The target is a eukaryotic J domain-containing protein.

Target sequence: DYYKVLGVPRSADAKKIKKAYRKLALEWHPDKNPDKTEEAEAKFREITEAYTVLTDDEKRRVYDQFGEAGLKGEAGSGGPGFGGGAGMNVDPREIFKQFFGGADPFG

Starting minibinder sequence: PSLKELLKLLRKDLKEYKKAPDDEDKQQAVHNTMKRIIRKIRKEHPDELGKEIVKQVKEHGFEVLYYLVDDNYKQVKKHVDKIIKLVKKLL

This is the structural model for those sequences.
Amino acid sequence: DYYKVLGVPRSADAKKIKKAYRKLALEWHPDKNPDKTEEAEAKFREITEAYTVLTDDEKRRVYDQFGEAGLKGEAGSGGPGFGGGAGMNVDPREIFKQFFGGADPFG
Amino acid sequence: PSLKELLKLLRKDLKEYKKAPDDEDKQQAVHNTMKRIIRKIRKEHPDELGKEIVKQVKEHGFEVLYYLVDDNYKQVKKHVDKIIKLVKKLL
């Protein structure tokens, strides 16, 4: 559940979703989680996927109606698919860089 | 600008942030000035003391970035004050 991943209500607007992403991305940054590398990477990918789906109006509508399977276009899902997963082709590092100006927010 | 001048700028950025915590430009100004301070320390103090201070400044810097978007002036100020105190050790 992408809304649960970001800790926002289903009614959240793009601004609230953006804010939630920024906070979680900083929380799970490798510099803050040196002993949890695998967990941090999984969380980072998870929050990035949630962010990219929920801030895209079309993908969000599909997700809300048909779930994650609908985004992927799985048989019996009823959704259109988006070529192998709506947020899975997005590099979490590139999204982070867009928010913080680089992989290290302090360069 | 000198490290001392950058600390004065950081205090100014914090004052402006207090006036409008939800203003993204003011949030960005705080972030940018912290980046400039860290870059200046790395350039002027590459020794072990400078590296240790950068490490501690970055720890508080992450907290500042976290609370900036939360419009939480009290927590932002707390961590900015600690950054200033740490950087003053190099002056």
């Amino acid at each position: 559940d992408y809304y649960k991943v970001l800790g926002v209500p289903r009614s959240a607007d793009a601004k609230k979703i953006k804010k939630a992403y920024r906070k979680l991305a900083l929380e799970w940054h490798p510099d803050k989680n040196p002993d949890k590398t695998e967990e941090a990477e999984a969380k980072f990918r998870e929050i990035t996927e949630a962010y990219t789906v929920l801030t895209d109006d079309e993908k969000r509508r599909v997700y809300d109606q048909f779930g994650e399977a609908g985004l992927k276009g799985e048989a019996g899902s009823g959704g259109p698919g988006f070529g192998g997963g709506a947020g899975m082709n997005v590099d979490p590092r590139e999204i982070f860089k867009q928010f913080f100006g680089g992989a290290d927010p302090f360069g | 600008p000198s490290l001392k001048e950058l600390l004065k700028l950081l205090r100014k950025d914090l004052k402006e942030y207090k006036k409008a915590p939800d203003d993204e430009d003011k949030q960005q100004a705080v972030h940018n000035t912290m980046k400039r301070i860290i870059r200046k320390i790395r350039k002027e103090h590459p020794d072990e003391l400078g590296k240790e201070i950068v490490k501690q400044v970055k720890e508080h810097g992450f907290e500042v970035l976290y609370y900036l978007v939360d419009d939480n002036y009290k927590q932002v100020k707390k961590h900015v004050d600690k950054i200033i105190k740490l950087v003053k050790k190099l002056l």

All structures and effects on binding described here came from computational prediction, not from experiments.

The design p.Glu24His + p.His31Thr + p.Lys35Gly ranked worse than the starting binder, which remained the template. Binder Glu24 had paired with target Lys18, while His31 and Lys35 lay against target Phe106, His31 also reaching target Phe100 and Pro105. The variant had no reliable pose, perhaps because smaller side chains left Phe106 uncovered.

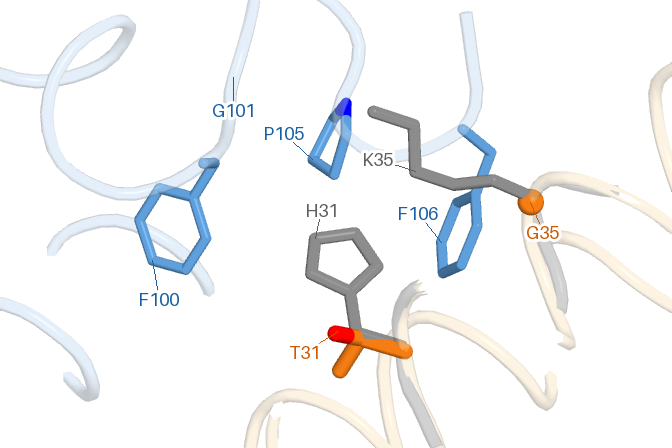
p.His31Thr and p.Lys35Gly, overlaid on the template's pose near target Phe100, Pro105 and Phe106, with old side chains gray, new ones orange and target residues blue. The close-ups each come from a single predicted structure, whose polar contacts are dashed; the discussion ignores those that don't recur across predictions.

With p.Lys58Met + p.Val69Arg, binding was predicted to be far weaker. In the binder's third helix, Lys58 had formed salt bridges with target Asp31 and Asp104, and Val69 had rested against target Arg22 and Lys23. Methionine cannot form those bridges, and arginine would bring positive charge to a positive patch. Either might explain the uncertain docking.

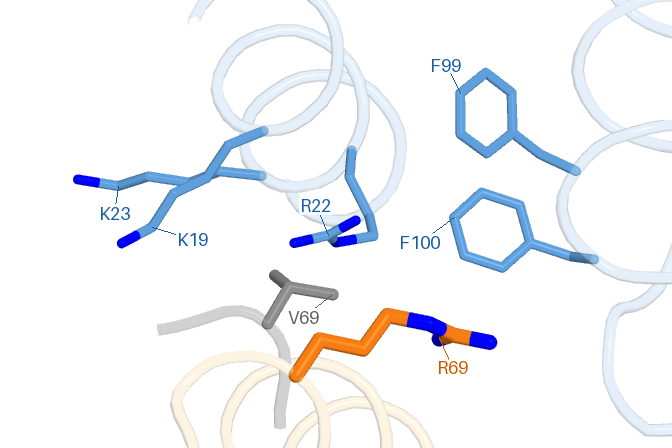
p.Val69Arg beside target Lys19, Arg22 and Lys23.

The combination p.Lys58Gly + p.Val69Tyr + p.Asp70Phe was far inferior by the score, and its placement was unresolved. It removed the charges of binder Lys58 and of Asp70, the partner of target Lys23. Two bulky rings evidently did not compensate.

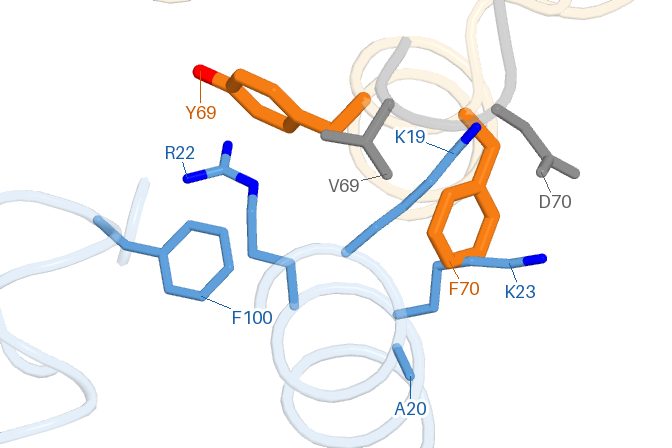
p.Val69Tyr and p.Asp70Phe, overlaid on the template's pose near target Lys19, Arg22 and Lys23.

Next, p.Lys35Phe + p.Ile38Glu + p.Asp71Trp ranked far worse. Lys35 and Ile38, on the binder's second helix, had both touched target Phe106, whereas the loop residue Asp71 only grazed target Lys19. No dependable pose emerged, but a charged glutamate beside the Phe106 ring was a plausible liability.

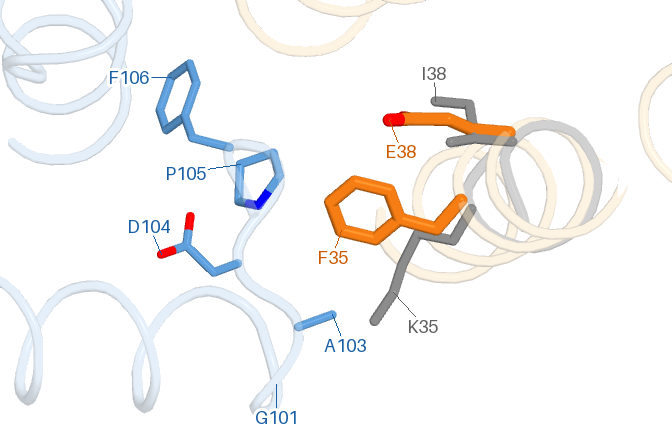
p.Lys35Phe and p.Ile38Glu near target Asp104, Pro105 and Phe106.

Far weaker binding was predicted for p.Lys58Asp + p.Phe62Ile + p.Val69Lys. Binder Phe62 had nestled among target Leu26, His29, Asp31, Lys32, Pro105 and Phe106, a space isoleucine would probably fill less well. The other mutations risked repulsion from like charges on the target, and the complex could not be modelled with confidence.

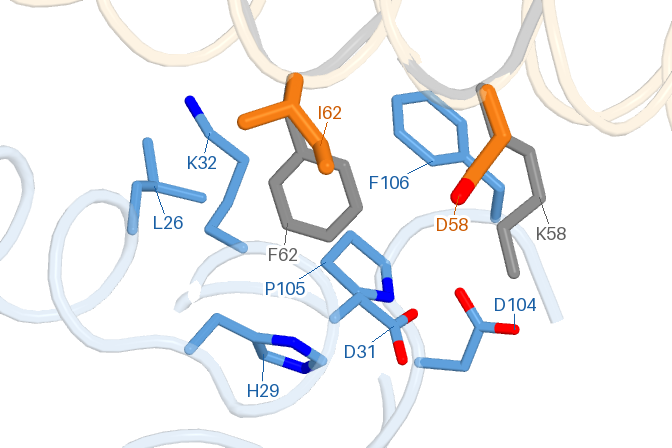
p.Phe62Ile and p.Lys58Asp, overlaid on the template's pose near target Leu26, Asp31, Asp104 and Phe106.

The pair p.Arg42Asn + p.Glu63Trp was inferior by the score. Binder Arg42 had hydrogen-bonded to the backbone of target Phe106 and Gly107, and Glu63 had paired with target Lys32. Neither replacement held a lasting contact, and binder Lys58 lost its bridge to target Asp31, suggesting that these polar links helped seat the binder.

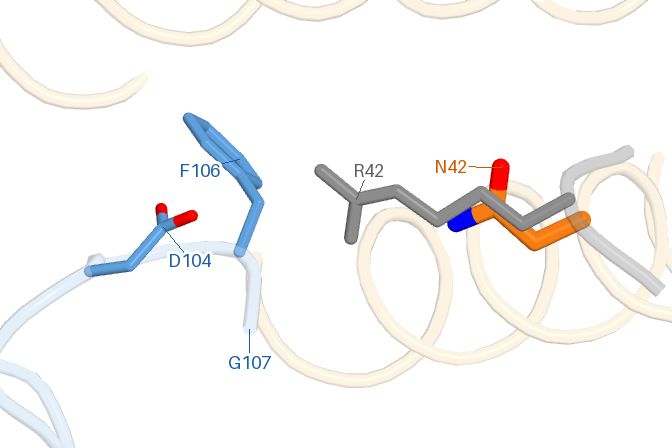
p.Arg42Asn near target Asp104, Phe106 and Gly107.

The design p.Lys35Arg + p.Lys40Leu + p.Val69Ile ranked better and became the template. Binder Arg35 still lay against target Phe106 but added hydrogen bonds to the backbone of target Phe100 and Pro105, as suits its broad guanidinium group. Ile69 gave up a backbone hydrogen bond to target Lys19 and packed against Lys19, Arg22, Lys23 and Phe100. Leu40 made no stable contact. Positions 35 and 69 were the likelier contributors, though neither was tested alone.

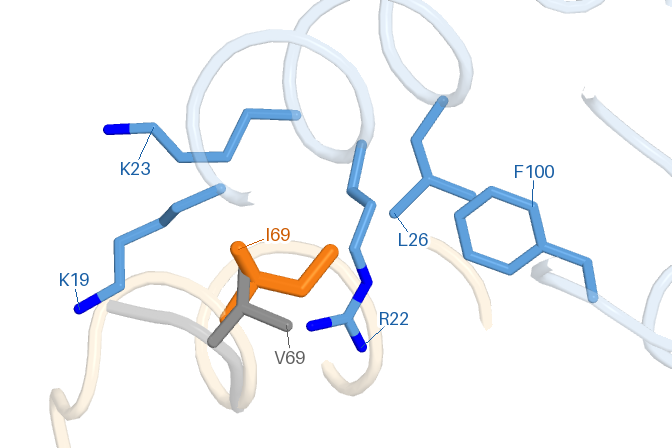
p.Val69Ile among target Lys19, Arg22, Lys23 and Phe100.

For p.Met34Arg + p.Arg35His, the ranking was far worse and the pose unreliable. Binder Met34 had offered target Phe106 a nonpolar surface, which arginine would make charged. Histidine was probably too short to reproduce the backbone bonds of Arg35.

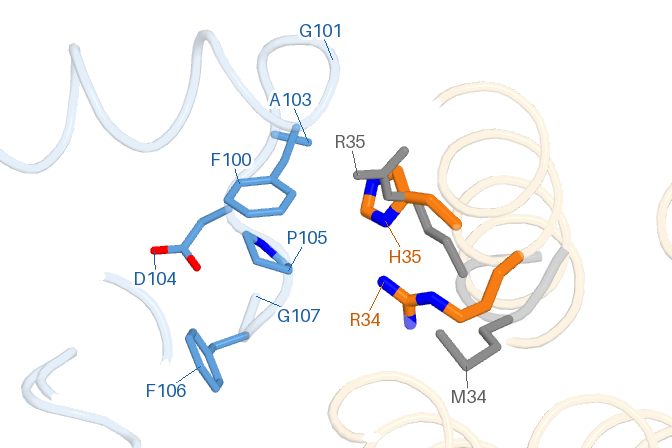
p.Arg35His and p.Met34Arg near target Phe100, Pro105 and Phe106.

The design p.Arg35Asn + p.Ile69Val + p.Asp71Glu was predicted to bind more weakly. Binder Asn35 kept the contacts with target Pro105 and Phe106, and Glu71 kept a salt bridge to target Lys19, but neither Asn35 nor Val69 reached target Phe100. New links from binder Glu24 and Gln27 to target Arg22 apparently did not make up for the shorter side chains.

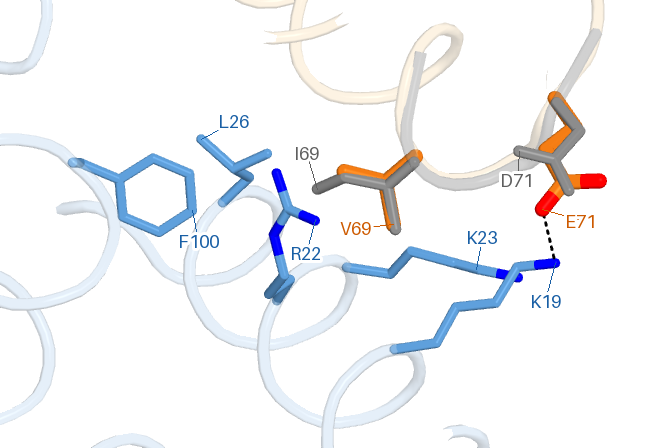
p.Ile69Val and p.Asp71Glu near target Lys19, Arg22 and Phe100.

By the score, p.Lys58Val + p.Gly61Pro + p.Tyr66Asp was far inferior. It removed the salt bridges of binder Lys58 and the ring that Tyr66 had laid against target Lys23. Proline at position 61, which had only brushed target Phe106, may also have distorted the third helix. The docking was too uncertain to tell.

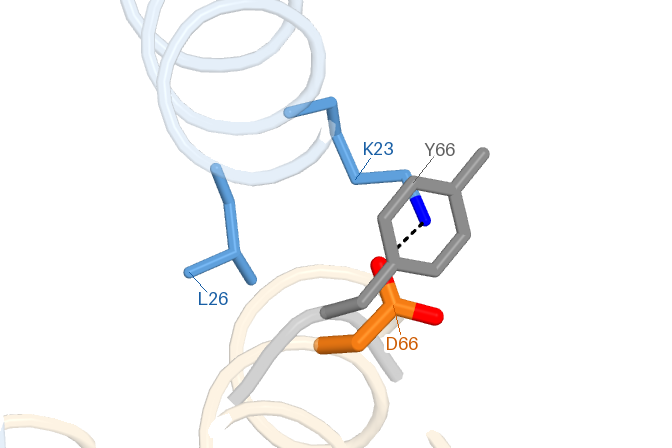
p.Tyr66Asp near target Lys23 and Leu26.

The ranking was essentially unchanged by p.Gln27Phe + p.Glu63Asp, so the template stayed. Binder Phe27 packed against target Arg22 and Phe100, where glutamine had only skimmed Arg22, and Asp63 preserved the bridge to target Lys32. Polar contacts appeared elsewhere, but binder Leu65 lost target Pro105 and Ile69 lost target Phe100, so gains and losses may have cancelled.

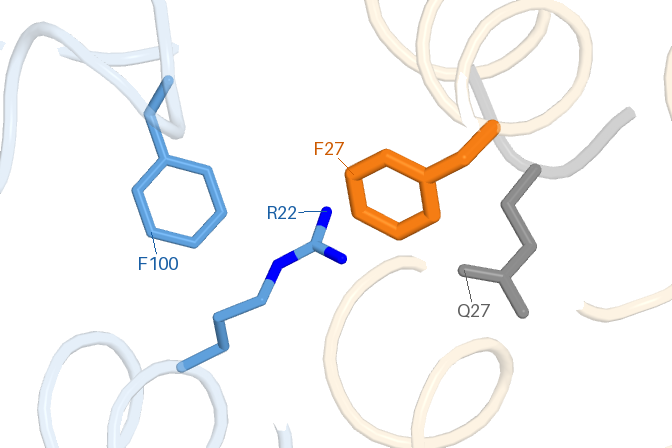
p.Gln27Phe beside target Arg22 and Phe100.

Tighter binding was predicted for p.Glu59Gln + p.Glu63Asp, which was carried forward as the template. Binder Glu59 had made no persistent contact. Gln59 hydrogen-bonded to the backbone of target Asp31, packed against target Lys32 and bonded to it through its own backbone. Asp63 again kept its salt bridge. This pointed to Gln59, since an amide can donate a hydrogen bond and avoids repelling Asp31.

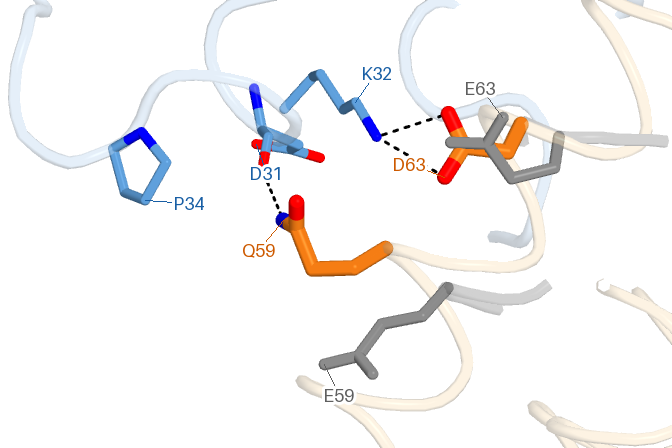
p.Glu59Gln and p.Glu63Asp near target Asp31, Lys32 and Pro34.

The design p.Asp63Tyr + p.Leu65Tyr + p.Ile69Gln ranked far worse, with no trustworthy placement. Binder Leu65 had fitted against target Leu26, Pro105 and Phe106, where tyrosine might be too large. The accompanying mutations removed the acid facing target Lys32 and made position 69 polar.

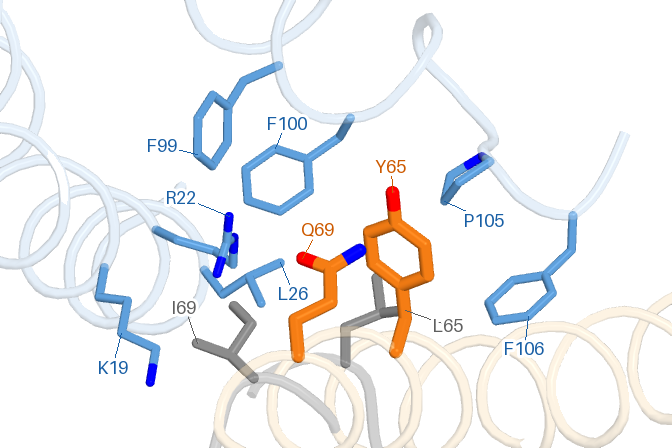
p.Ile69Gln and p.Leu65Tyr near target Arg22, Leu26, Pro105 and Phe106.

With p.Lys58Glu + p.Leu65Val, the design was far inferior by the score. Binder Glu58 still touched target Phe106 but lost the bridges to target Asp31 and Asp104, and Val65 exchanged target Pro105 for Phe100. Despite some gains elsewhere, binder Arg35, Arg39 and Arg42 lost their links to target Pro105, Gly107 and Asp104, respectively. The grip on that whole loop seemed to loosen.

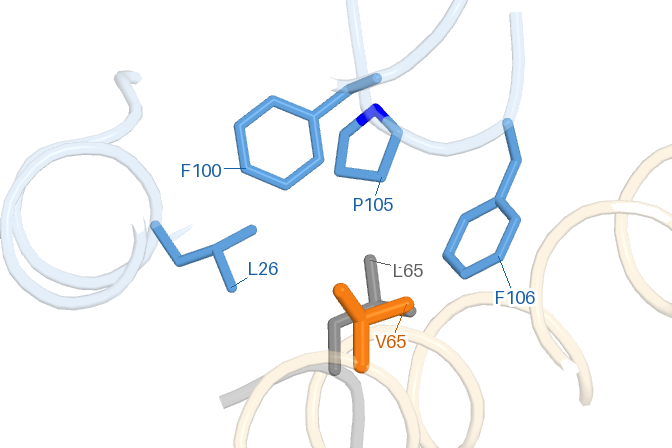
p.Leu65Val among target Leu26, Phe100, Pro105 and Phe106.

The pair p.His31Arg + p.Tyr66Met was predicted to bind far more weakly. Binder His31 had bonded to the backbone of target Pro105 and touched Phe106, whereas Arg31 made no steady contact. Met66 shifted from target Lys23 to Leu26 and Glu27. Binder Met34 also lost target Phe106, and Arg35 lost target Phe100, suggesting that the second helix sat less snugly.

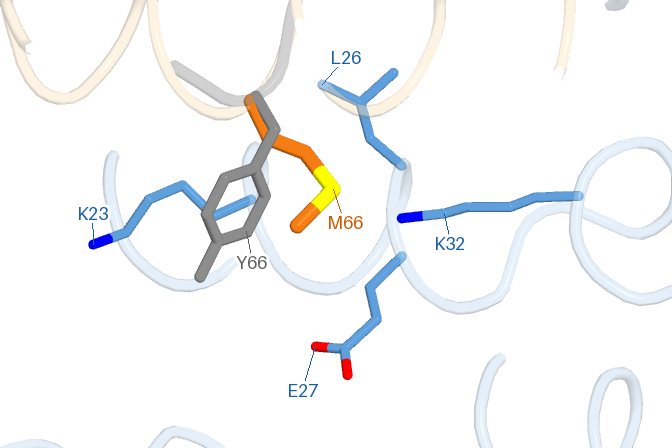
p.Tyr66Met near target Lys23, Leu26 and Glu27.

A far worse ranking followed p.Met34Arg + p.Lys58Glu + p.Gln59Phe. These mutations put charge beside target Phe106, turned an acid toward target Asp31 and Asp104, and removed the amide of binder Gln59. Without a credible pose, their effects could not be separated.

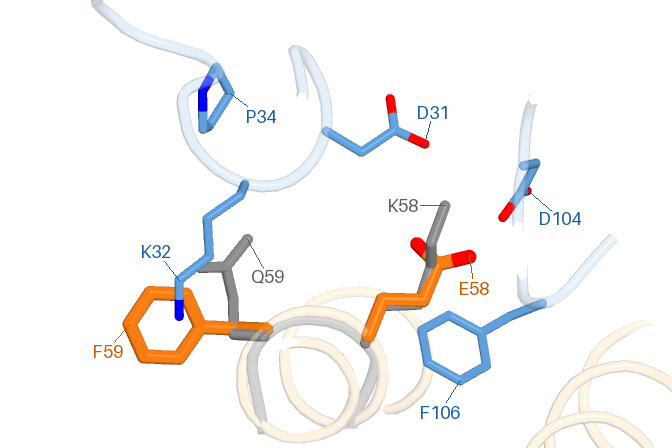
p.Gln59Phe and p.Lys58Glu, overlaid on the template's pose near target Asp31, Lys32 and Asp104.

The design p.Glu5Asp + p.His45Tyr + p.Leu68Met was superior by the score and became the template. These binder positions, in the first helix, a loop and the third helix, had no stable target contact before or after. Binder Asp70 gained a salt bridge to target Lys19, but the contacts did not reveal how the mutations helped.

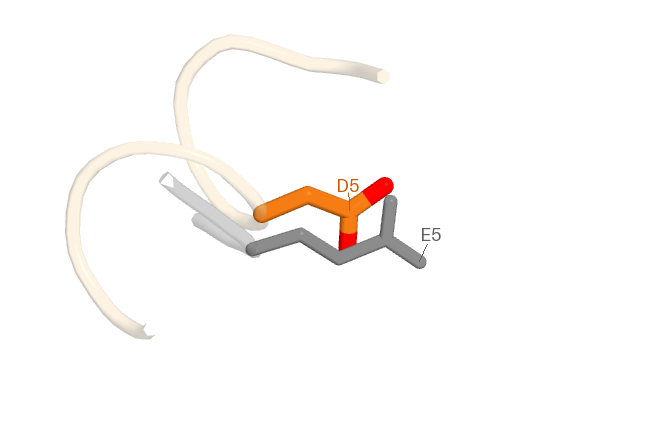
p.Glu5Asp, with no target residue near enough to be drawn.

The pair p.Lys58His + p.Gln59Glu ranked worse. Binder His58 packed against target Asp31, Asp104 and Phe106 and hydrogen-bonded to Asp104, but formed no salt bridges, as expected of a mostly neutral side chain. Glu59 lost the hydrogen bonds of Gln59 and scarcely reached target Lys32. Both losses probably mattered.

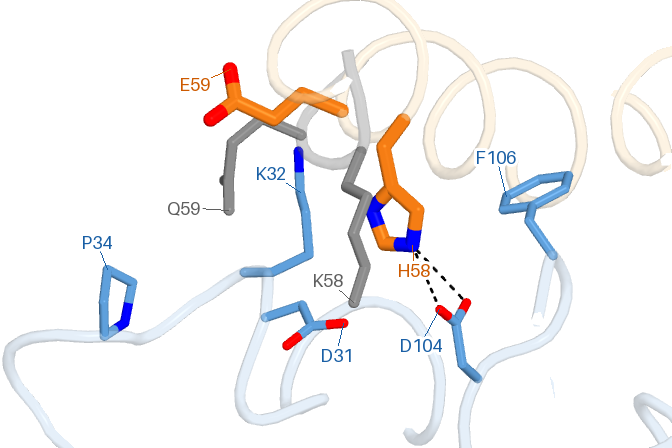
p.Lys58His and p.Gln59Glu near target Asp31, Lys32, Asp104 and Phe106.

The best design carried p.Glu5Asp + p.Lys35Arg + p.Lys40Leu + p.His45Tyr + p.Glu59Gln + p.Glu63Asp + p.Leu68Met + p.Val69Ile. It ranked far better than the start, and its interface was predicted with confidence.

Final sequence: PSLKDLLKLLRKDLKEYKKAPDDEDKQQAVHNTMRRIIRLIRKEYPDELGKEIVKQVKQHGFDVLYYMIDDNYKQVKKHVDKIIKLVKKLL

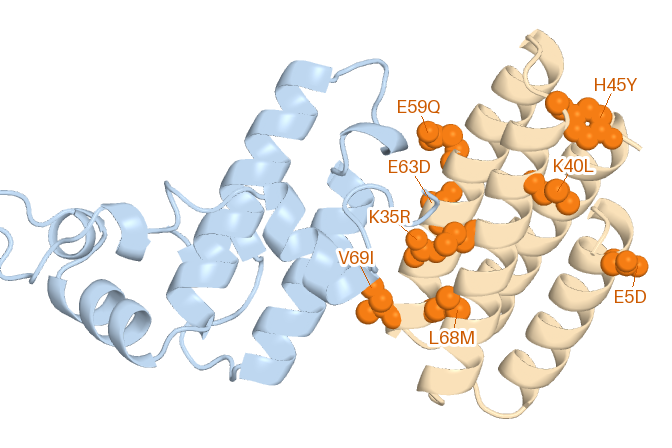
The final complex, with the target pale blue, the binder pale orange and side chains that differ from the start as orange spheres.

Although mutations were always combined, leaving individual preferences inferred, the predictions favored a binder that enclosed target Phe106. Binder His31, Met34, Ile38, Phe62 and Leu65 supplied ring and aliphatic surfaces around it, while arginines at 35, 39 and 42 secured the surrounding loop through backbone hydrogen bonds and a bridge to target Asp104.

Along the binder's third helix, the predictions favored lysine at 58 between target Asp31 and Asp104, a neutral amide at 59, and acids at 63 and 70 facing target lysines. Tyrosine at 66 and isoleucine at 69 suited the hydrocarbon stems of the basic patch around target Lys23. Every design that replaced Lys58 ranked lower. The predictions also argued against new charges at binder positions 34, 38 or 69, resizing Phe62 or Leu65, and shortening Arg35.